Antibody variants against 3-hydroxyanthranilate 3,4-dioxygenase

Our target is 3-hydroxyanthranilate 3,4-dioxygenase: MSDTQIIRSAEFIASRAWGALDIANMNGITVRLHWTNQPYTWHINDGEEVFAVMDGEVEMHYRENGEEHIVRLKSGDIFYAGIGTEHVAHPCGEARILVIEKEDSV

Our starting antibody Fv, numbered sequentially along each chain, is: VH: EVQLVESGAEVKKPGSSVKVSCKASGGSFFRSVFSWVRQAPGQGLEWMGRIIVPEIKTRYAQKFQGRVTITADESTSTAYMELSSLRSEDTAVYYCARNSEGLPDIAMAYWGQGTTVTVSS VL: QSALTQPASVSGSLGQSVTISCTGTSSDVRGGLVVSWYQQHPGKAPNLMIYDTNRQSGVSNRFSGSKSGNTASLTISGLQAEDEADYYCSSLARGRKIVFGGGTKLTVL

The two are predicted to dock like this:
């Protein structure tokens, strides 16, 4: 059977905020699609993260060199969080977000 | 003001389990990370694990992998830690701790009062 | 799992300054060392003093955090009797796990 799938991100809804669809694990690199209508919590990465807004908009709060920044990410925008980046995502209403990161890193 | 209140002291026999609760008030329970940290008599702080409430995502220290389960109940604003297959070396004070809204998950700004668990035969 | 190394004890006289070090000793610590510093008095829960180099609300300006390379430092100036406590550093380890240093007992002479 074919493993090929078409995922229409704008149609994805989870049973709770930040619920995810597990799309792939490519040798320890996870690809997950999240749905959310609630902010996350502040966290810090010890690994790289790709945060792609697939649908909706997200107000991203992040800190670099001790300074806090706020940026609005629209559908199609990608936020790359390097090692040591503190951040928290605030969806503007509902959002669908593709997250790519190593499964055992932060 | 965030406050964390833990369940009372417990005396347990080897081989049994203990479940400690941590009731939170103030702040947003959903936007929280709860850690469990223990301290054996005369010893240092030992991180056991944590739960990121928005994703219901847990991580455990390797030493406790397979024996510890951390959960959260949003309807009661309560986090739980259950440690199974208890041994005498599990005798310790067990703390719950939480980040504040403006701090990342590794910074534990709020602490419960500690729950003493004594394991003796 | 990453290790954080602290001296077992430090001492200083009233009014002097002391520095407590916290050194990452594992390749699991990446992106520069970011630590939290906790003070713990006997019989009490730990109290968060400093995140990275930022003092937390209500913490005296006698406490300061700094870092260089793989070492973070907590400096306490103008030592007072109530500063006698155990001090722990903590940092993020691989796999979104957290690690504590072994702790440092500060004695005020």
């Amino acid at each position: 059977m074919s493993d090929t799938q078409i995922i229409r991100s704008a149609e994805f809804i989870a049973s709770r905020a930040w619920g995810a669809l597990d799309i792939a694990n490519m040798n320890g690199i996870t690809v997950r699609l999240h749905w959310t209508n609630q902010p996350y919590t502040w966290h810090i990465n010890d690994g790289e993260e790709v945060f792609a807004v697939m649908d909706g908009e997200v107000e991203m709060h992040y800190r670099e060199n001790g300074e806090e920044h706020i940026v609005r990410l629209k559908s199609g925008d990608i936020f790359y969080a390097g090692i040591g980046t503190e951040h928290v995502a605030h969806p503007c209403g509902e959002a669908r977000i593709l997250v790519i990161e190593k499964e055992d890193s932060v | 003001e965030v406050q964390l209140v833990e369940s009372g002291a417990e005396v347990k026999k080897p081989g049994s389990s203990v479940k400690v609760s941590c009731k939170a008030s103030g702040g947003s329970f959903f936007r929280s990370v709860f850690s469990w940290v223990r301290q054996a008599p005369g010893q240092g702080l030992e991180w056991m694990g944590r739960i990121i409430v928005p994703e219901i995502k847990t991580r455990y220290a390797q030493k406790f992998q397979g024996r510890v389960t951390i959960t959260a109940d949003e309807s009661t604003s309560t986090a739980y830690m259950e440690l199974s297959s208890l041994r005498s070396e599990d005798t310790a004070v067990y703390y719950c701790a939480r980040n504040s809204e403006g701090l990342p998950d590794i910074a534990m700004a709020y602490w419960g009062q500690g729950t003493t668990v004594t394991v003796s035969s | 799992q990453s290790a954080l190394t602290q001296p077992a004890s430090v001492s200083g006289s009233l009014g002097q300054s002391v520095t407590i070090s916290c050194t990452g000793t594992s390749s699991d610590v990446r992106g520069g060392l970011v630590v939290s510093w906790y003070q713990q008095h006997p019989g009490k829960a730990p109290n968060l003093m400093i995140y990275d180099t930022n003092r937390q609300s209500g913490v005296s300006n006698r406490f300061s955090g700094s870092k260089s390379g793989n070492t973070a430092s907590l400096t306490i100036s103008g030592l007072q009797a109530e500063d006698e406590a155990d001090y722990y550093c903590s940092s993020l380890a691989r796999g979104r796990k957290i690690v504590f240093g072994g702790g440092t007992k500060l004695t005020v002479l």

Every structure and every change in binding I describe is a computed prediction, and none has been measured.

We begin with a pair of swaps, heavy-chain G102N and light-chain R96N. The glycine, in CDR-H3, makes a backbone hydrogen bond to target R63. The arginine, in CDR-L3, forms a salt bridge with target E101 and rests against V106. With the starting design as our reference, the pair raises predicted affinity, so this variant becomes the reference we build on.

Heavy-chain N102 keeps the backbone bond. Light-chain N96 gives up the salt bridge but stays against target V106, and now also lies against D46 and makes a backbone hydrogen bond to it. The shorter residue may settle closer to that loop, but we cannot divide the credit between the swaps.

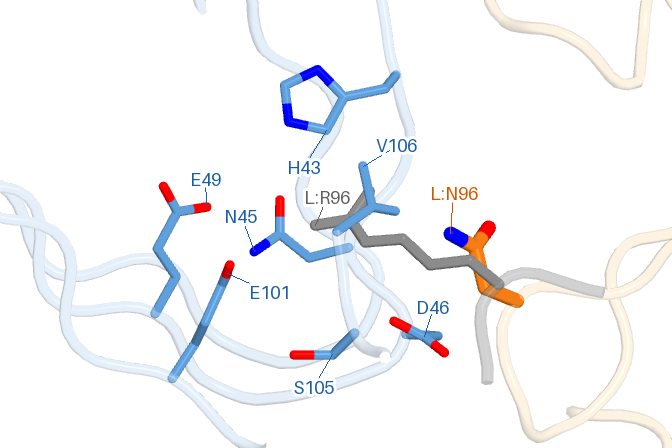
Light-chain R96N is shown near target D46, E101 and V106, with the old side chain gray, the new one orange and target residues blue. These views use one predicted model apiece and draw its polar contacts as dashes; the description keeps to bonds found in a majority of the models.

The next round is heavy-chain P54Q, in CDR-H2. The proline sits against target W18, Y40 and T41, and its backbone hydrogen-bonds to R16. This goes down as a large predicted regression from the reference, so proline stays.

Glutamine keeps the target R16 bond and the Y40 contact, and even adds hydrogen bonds to the backbone of P39 and T41. But it leaves W18, and nearby packing comes apart: heavy-chain F30, I52 and E55 lose target W18, Y40 and H34, respectively. My reading is that the new polar bonds cannot pay for disturbing a snug fit on an aromatic surface.

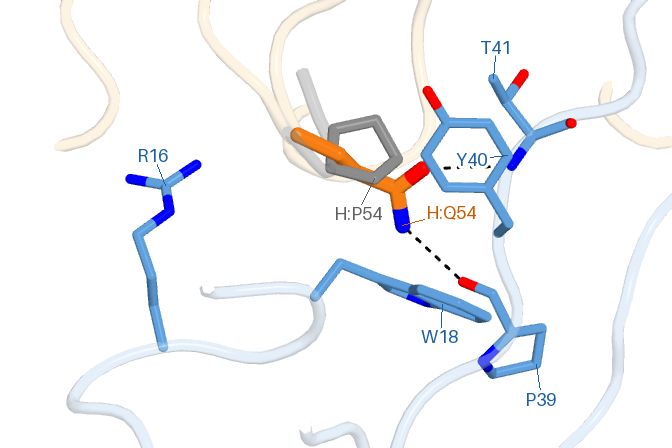
Heavy-chain P54Q is shown with target R16, W18, P39, Y40 and T41.

Now we combine heavy-chain P54I and K57H. The proline has the contacts we just saw. The lysine forms a salt bridge with target E101 and bonds to the backbone of S105, but sits near the like charge of R32. If I had to sum up the prediction in a word, it would be neutral, and the reference stands.

Isoleucine retains target R16, W18 and Y40, while histidine exchanges the lysine's interactions for contact with V106. Some neighboring contacts with target W18 and Y40 drop out. A nonpolar residue may be a passable substitute for proline, although the two swaps could also be offsetting each other.

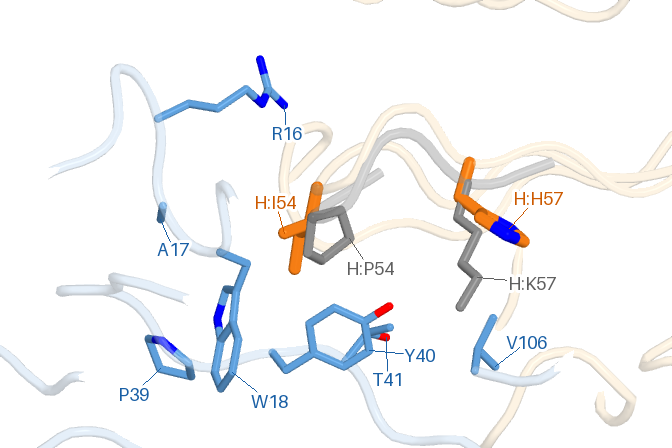
Heavy-chain P54I and K57H are shown with target R16, W18, Y40, T41 and V106.

In CDR-H3, heavy-chain I106M replaces an isoleucine that leans on target I44. The variant shows essentially unchanged predicted binding, and we leave it behind. Methionine finds no stable contact with the target, which suggests that the isoleucine's contact contributes little.

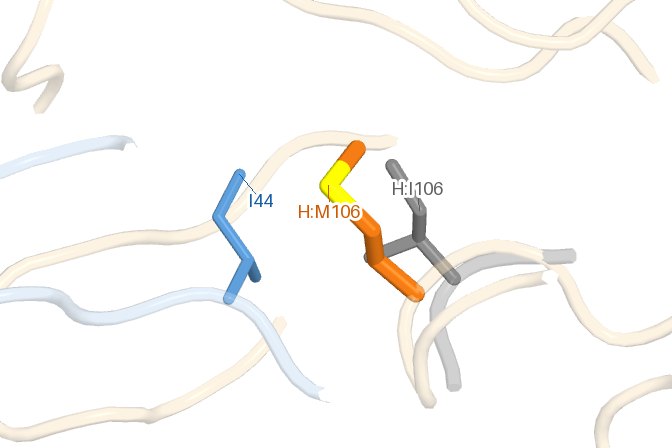
Heavy-chain I106M is shown beside target I44.

With heavy-chain P54S, we return to the proline that lies against target W18, Y40 and T41. Taking the reference as baseline, the swap lowers predicted affinity and is not kept.

Serine holds only the backbone bond to target R16, and heavy-chain E55 comes away from target H34. That backbone bond survives in every variant at this position, so it cannot explain their differences. Both polar replacements fare poorly, which points toward nonpolar packing as the thing that matters here.

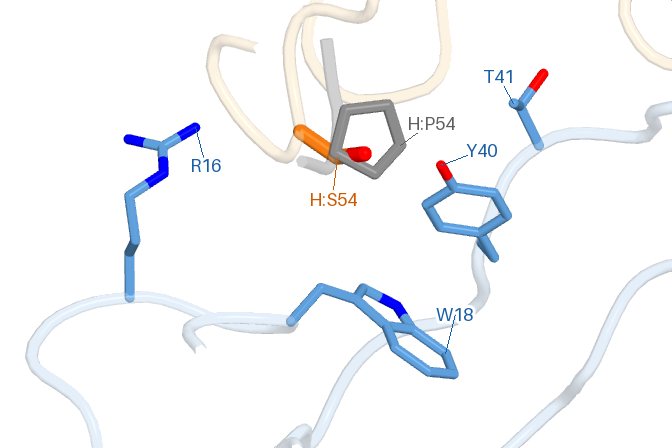
Heavy-chain P54S is shown with target R16, W18, Y40 and T41.

Further along the same loop comes heavy-chain I56M, where the isoleucine rests against target R16. I enter this one as a predicted improvement, and it becomes the reference.

Methionine also rests on target R16, and heavy-chain F30 now joins it there. Meanwhile, heavy-chain P54 loses target W18 and heavy-chain E55 loses target H34, so neither contact looks indispensable. Arginine has a hydrocarbon stem beneath its charged tip, and a flexible side chain may fit along it more comfortably than isoleucine, which branches close to the backbone.

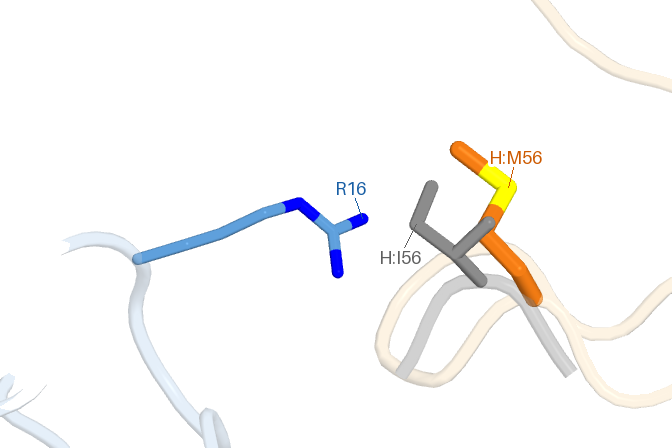
Heavy-chain I56M is shown beside target R16.

Our next swap is heavy-chain P104H. This CDR-H3 proline nestles against target H43, I44 and E86. In a word, the predicted result is worse, so we keep the proline.

Histidine still touches target I44 and E86, and adds a hydrogen bond to E86. It leaves target H43, which heavy-chain D105 now contacts instead. Again, an added hydrogen bond is not enough. Proline's compact ring, or the restraint it puts on the loop, probably suits this spot better.

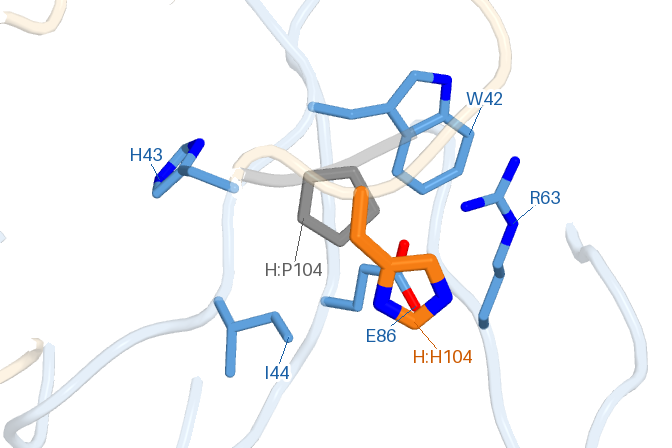
Heavy-chain P104H is shown with target H43, I44 and E86.

This round pairs heavy-chain F30W with I106L. The phenylalanine, in CDR-H1, is surrounded by target R16, A17, W18 and Q38, while the isoleucine now only grazes I44. The variant shows much poorer predicted binding, and both swaps are dropped.

Tryptophan touches target Q38 and P39 but loses the stretch from R16 to W18, and leucine makes no lasting contact. I suspect the larger ring does not fit, since losing the contact at heavy-chain position 106 was tolerated earlier. Still, we have not seen F30W alone.

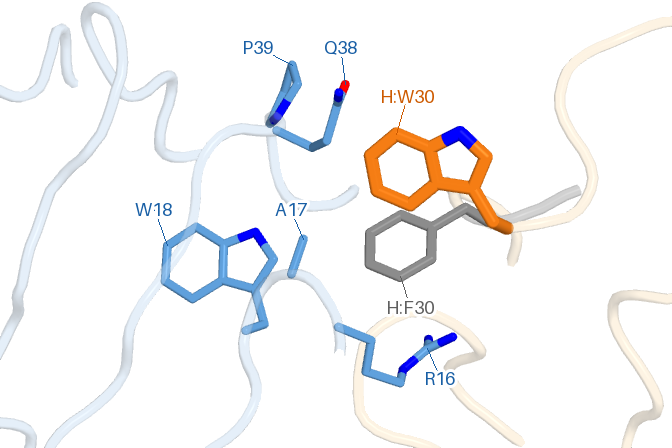
Heavy-chain F30W is shown with target R16, A17, W18, Q38 and P39.

We move to the framework for light-chain Y51W. The tyrosine both lies against target E86 and hydrogen-bonds to it. Relative to the reference, the swap reduces computed affinity, so tyrosine stays.

Tryptophan merely brushes target I44 and E86. A tyrosine hydroxyl is a good donor to a carboxylate, and the bulkier indole apparently cannot put its own donor in the same place.

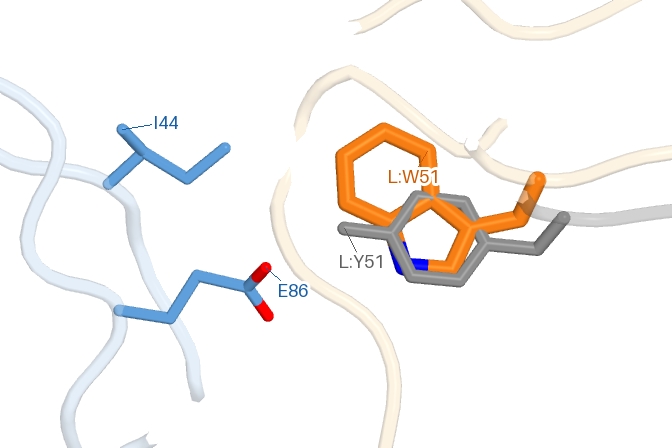
Light-chain Y51W is shown with target I44 and E86.

Back in CDR-H2, heavy-chain I52R changes a residue that contacts target Y40 and V106. This counts as a predicted regression from the reference, and we set it aside.

Arginine keeps target Y40 and makes a hydrogen bond to T41. However, heavy-chain R31 and N99 lose their own bonds to that threonine, and heavy-chain K57 loses its salt bridge with target E101. The long, charged newcomer seems to disrupt a polar network that was already satisfied.

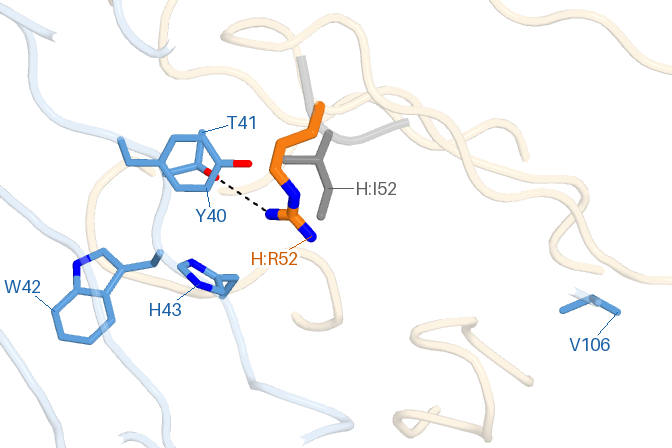
Heavy-chain I52R is shown with target Y40, T41 and V106.

Next we take heavy-chain L103P together with light-chain L92I. The first leucine only skims target W42, and the second presses on I44. My one-word summary of the prediction is neutral, and neither swap is carried forward.

The proline lightly touches target R63, and the isoleucine has just a faint contact with I44. Heavy-chain N102 loses its bond to target R63. In exchange, light-chain R30 gains a salt bridge with target E86, light-chain V29 reaches target G84, and heavy-chain E74 settles against target R16. These gains and losses may roughly cancel.

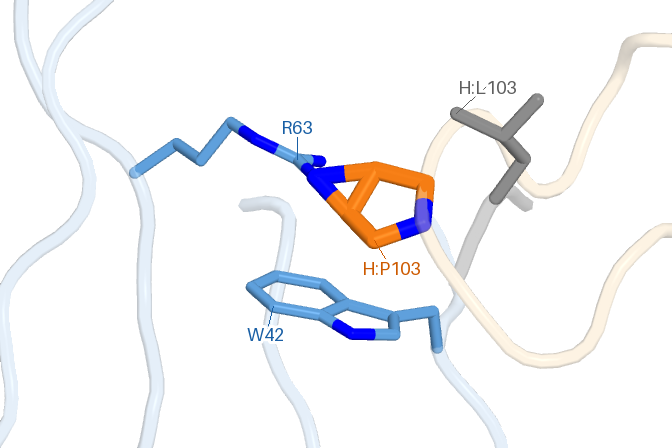
Heavy-chain L103P is shown with target W42 and R63.

Now consider heavy-chain R50L with P104I. The arginine, in CDR-H2, hardly reaches target V106, while the proline sits on H43, I44 and E86. The variant shows poorer modelled binding, leaving the reference as it is.

Leucine has no steady partner. Isoleucine leaves the proline's patch for target R63, which loses its bond with heavy-chain N102, while light-chain N96 gains a bond to the backbone of target I44. This agrees with the idea that proline positions CDR-H3, although either swap could contribute to the loss.

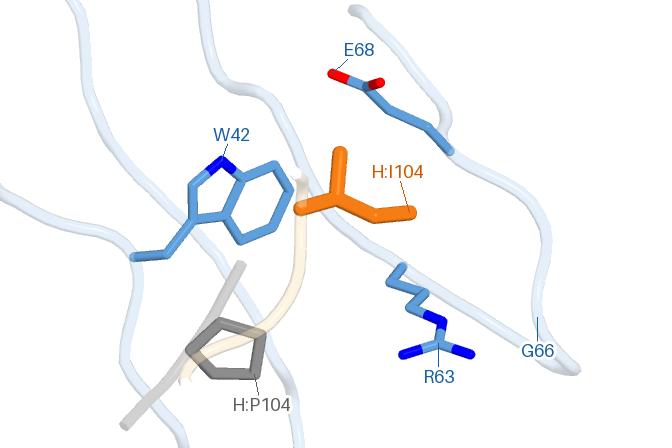
Heavy-chain P104I is shown with target W42, R63, G66 and E68, with the old binder laid onto the new pose.

Heavy-chain R50K changes that same arginine, with its glancing touch on target V106, by itself. Against the reference, it raises predicted affinity, and we adopt it.

Lysine has no persistent target contact. Elsewhere, heavy-chain V33 gains contact with target T41, and heavy-chain K57 loses its salt bridge with target E101. The contacts do not really explain the gain, though a slimmer positive side chain might let its neighbors settle.

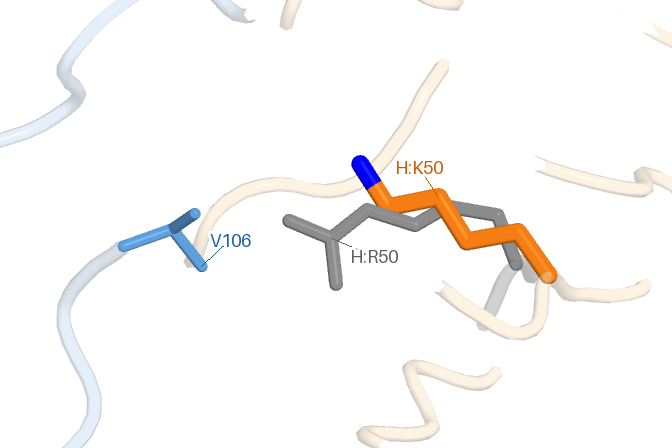
Heavy-chain R50K is shown near target V106.

With heavy-chain M56L, we revisit the methionine lying on target R16. I put this down as no real predicted change from the reference, so methionine remains. Leucine rests on the same arginine. Neither it nor methionine branches next to the backbone, which may be why they serve about equally well.

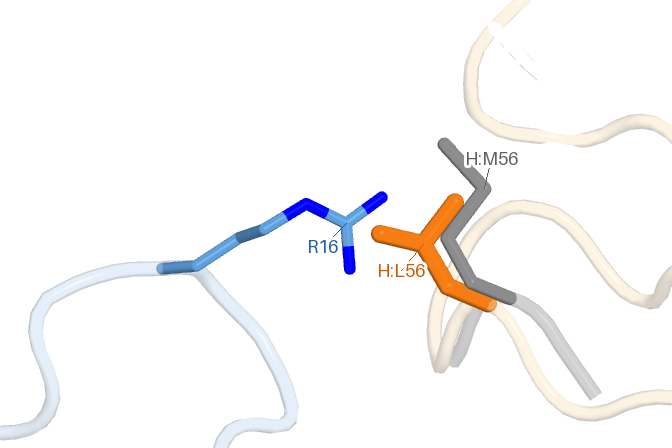
Heavy-chain M56L is shown beside target R16.

Then we have heavy-chain R31F with L103W. The arginine, in CDR-H1, lies against target P39 and makes a backbone hydrogen bond to T41, while the leucine only brushes W42 and R63. The word for this prediction is worse, and by a wide margin, so we take neither swap.

Phenylalanine contacts target W18, Q38 and P39, and tryptophan leans on R63. But target T41 loses its bonds with heavy-chain positions 31 and 99 and its contact with heavy-chain V33, and heavy-chain F30 loses target Q38. We cannot blame either swap alone, but as with heavy-chain I52R, disturbing the threonine's partners is a plausible cause.

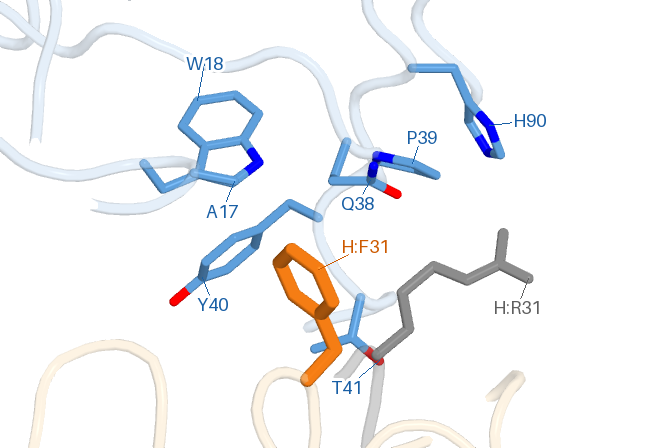
Heavy-chain R31F is shown with target W18, Q38, P39 and T41.

The best design of the series therefore carries heavy-chain R50K, I56M and G102N with light-chain R96N. It is predicted to bind far better than the start, and its interface is modelled with confidence.

Its sequence is: VH: EVQLVESGAEVKKPGSSVKVSCKASGGSFFRSVFSWVRQAPGQGLEWMGKIIVPEMKTRYAQKFQGRVTITADESTSTAYMELSSLRSEDTAVYYCARNSENLPDIAMAYWGQGTTVTVSS VL: QSALTQPASVSGSLGQSVTISCTGTSSDVRGGLVVSWYQQHPGKAPNLMIYDTNRQSGVSNRFSGSKSGNTASLTISGLQAEDEADYYCSSLARGNKIVFGGGTKLTVL

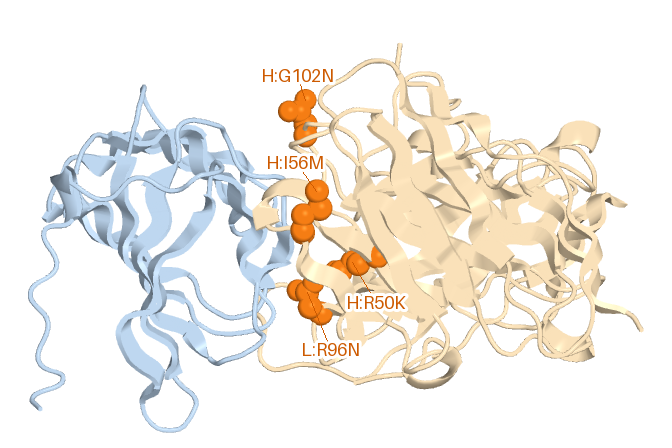
The whole final complex is shown with the target pale blue, the binder pale orange and the side chains that differ from the start as orange spheres.

So what does this target want? Around target R16, W18 and Y40, the predictions favor nonpolar side chains of the appropriate shape: phenylalanine at heavy-chain 30, isoleucine at 52, proline at 54, and methionine or leucine at 56. They favor preserving the hydrogen bonds to target T41 from heavy-chain N99 and the backbone of heavy-chain R31, and they prefer lysine to arginine at heavy-chain 50.

Around target H43, I44 and E86, they favor proline at heavy-chain 104 and tyrosine at light-chain 51. Asparagines at heavy-chain 102 and light-chain 96, facing target R63 and D46, are supported as a pair, while heavy-chain 106 appears more forgiving.

The predictions advise against polar residues at heavy-chain 54, and against bulkier side chains where the existing ones already fit. Above all, they discourage buying a new hydrogen bond at the cost of the packing and bonds around it.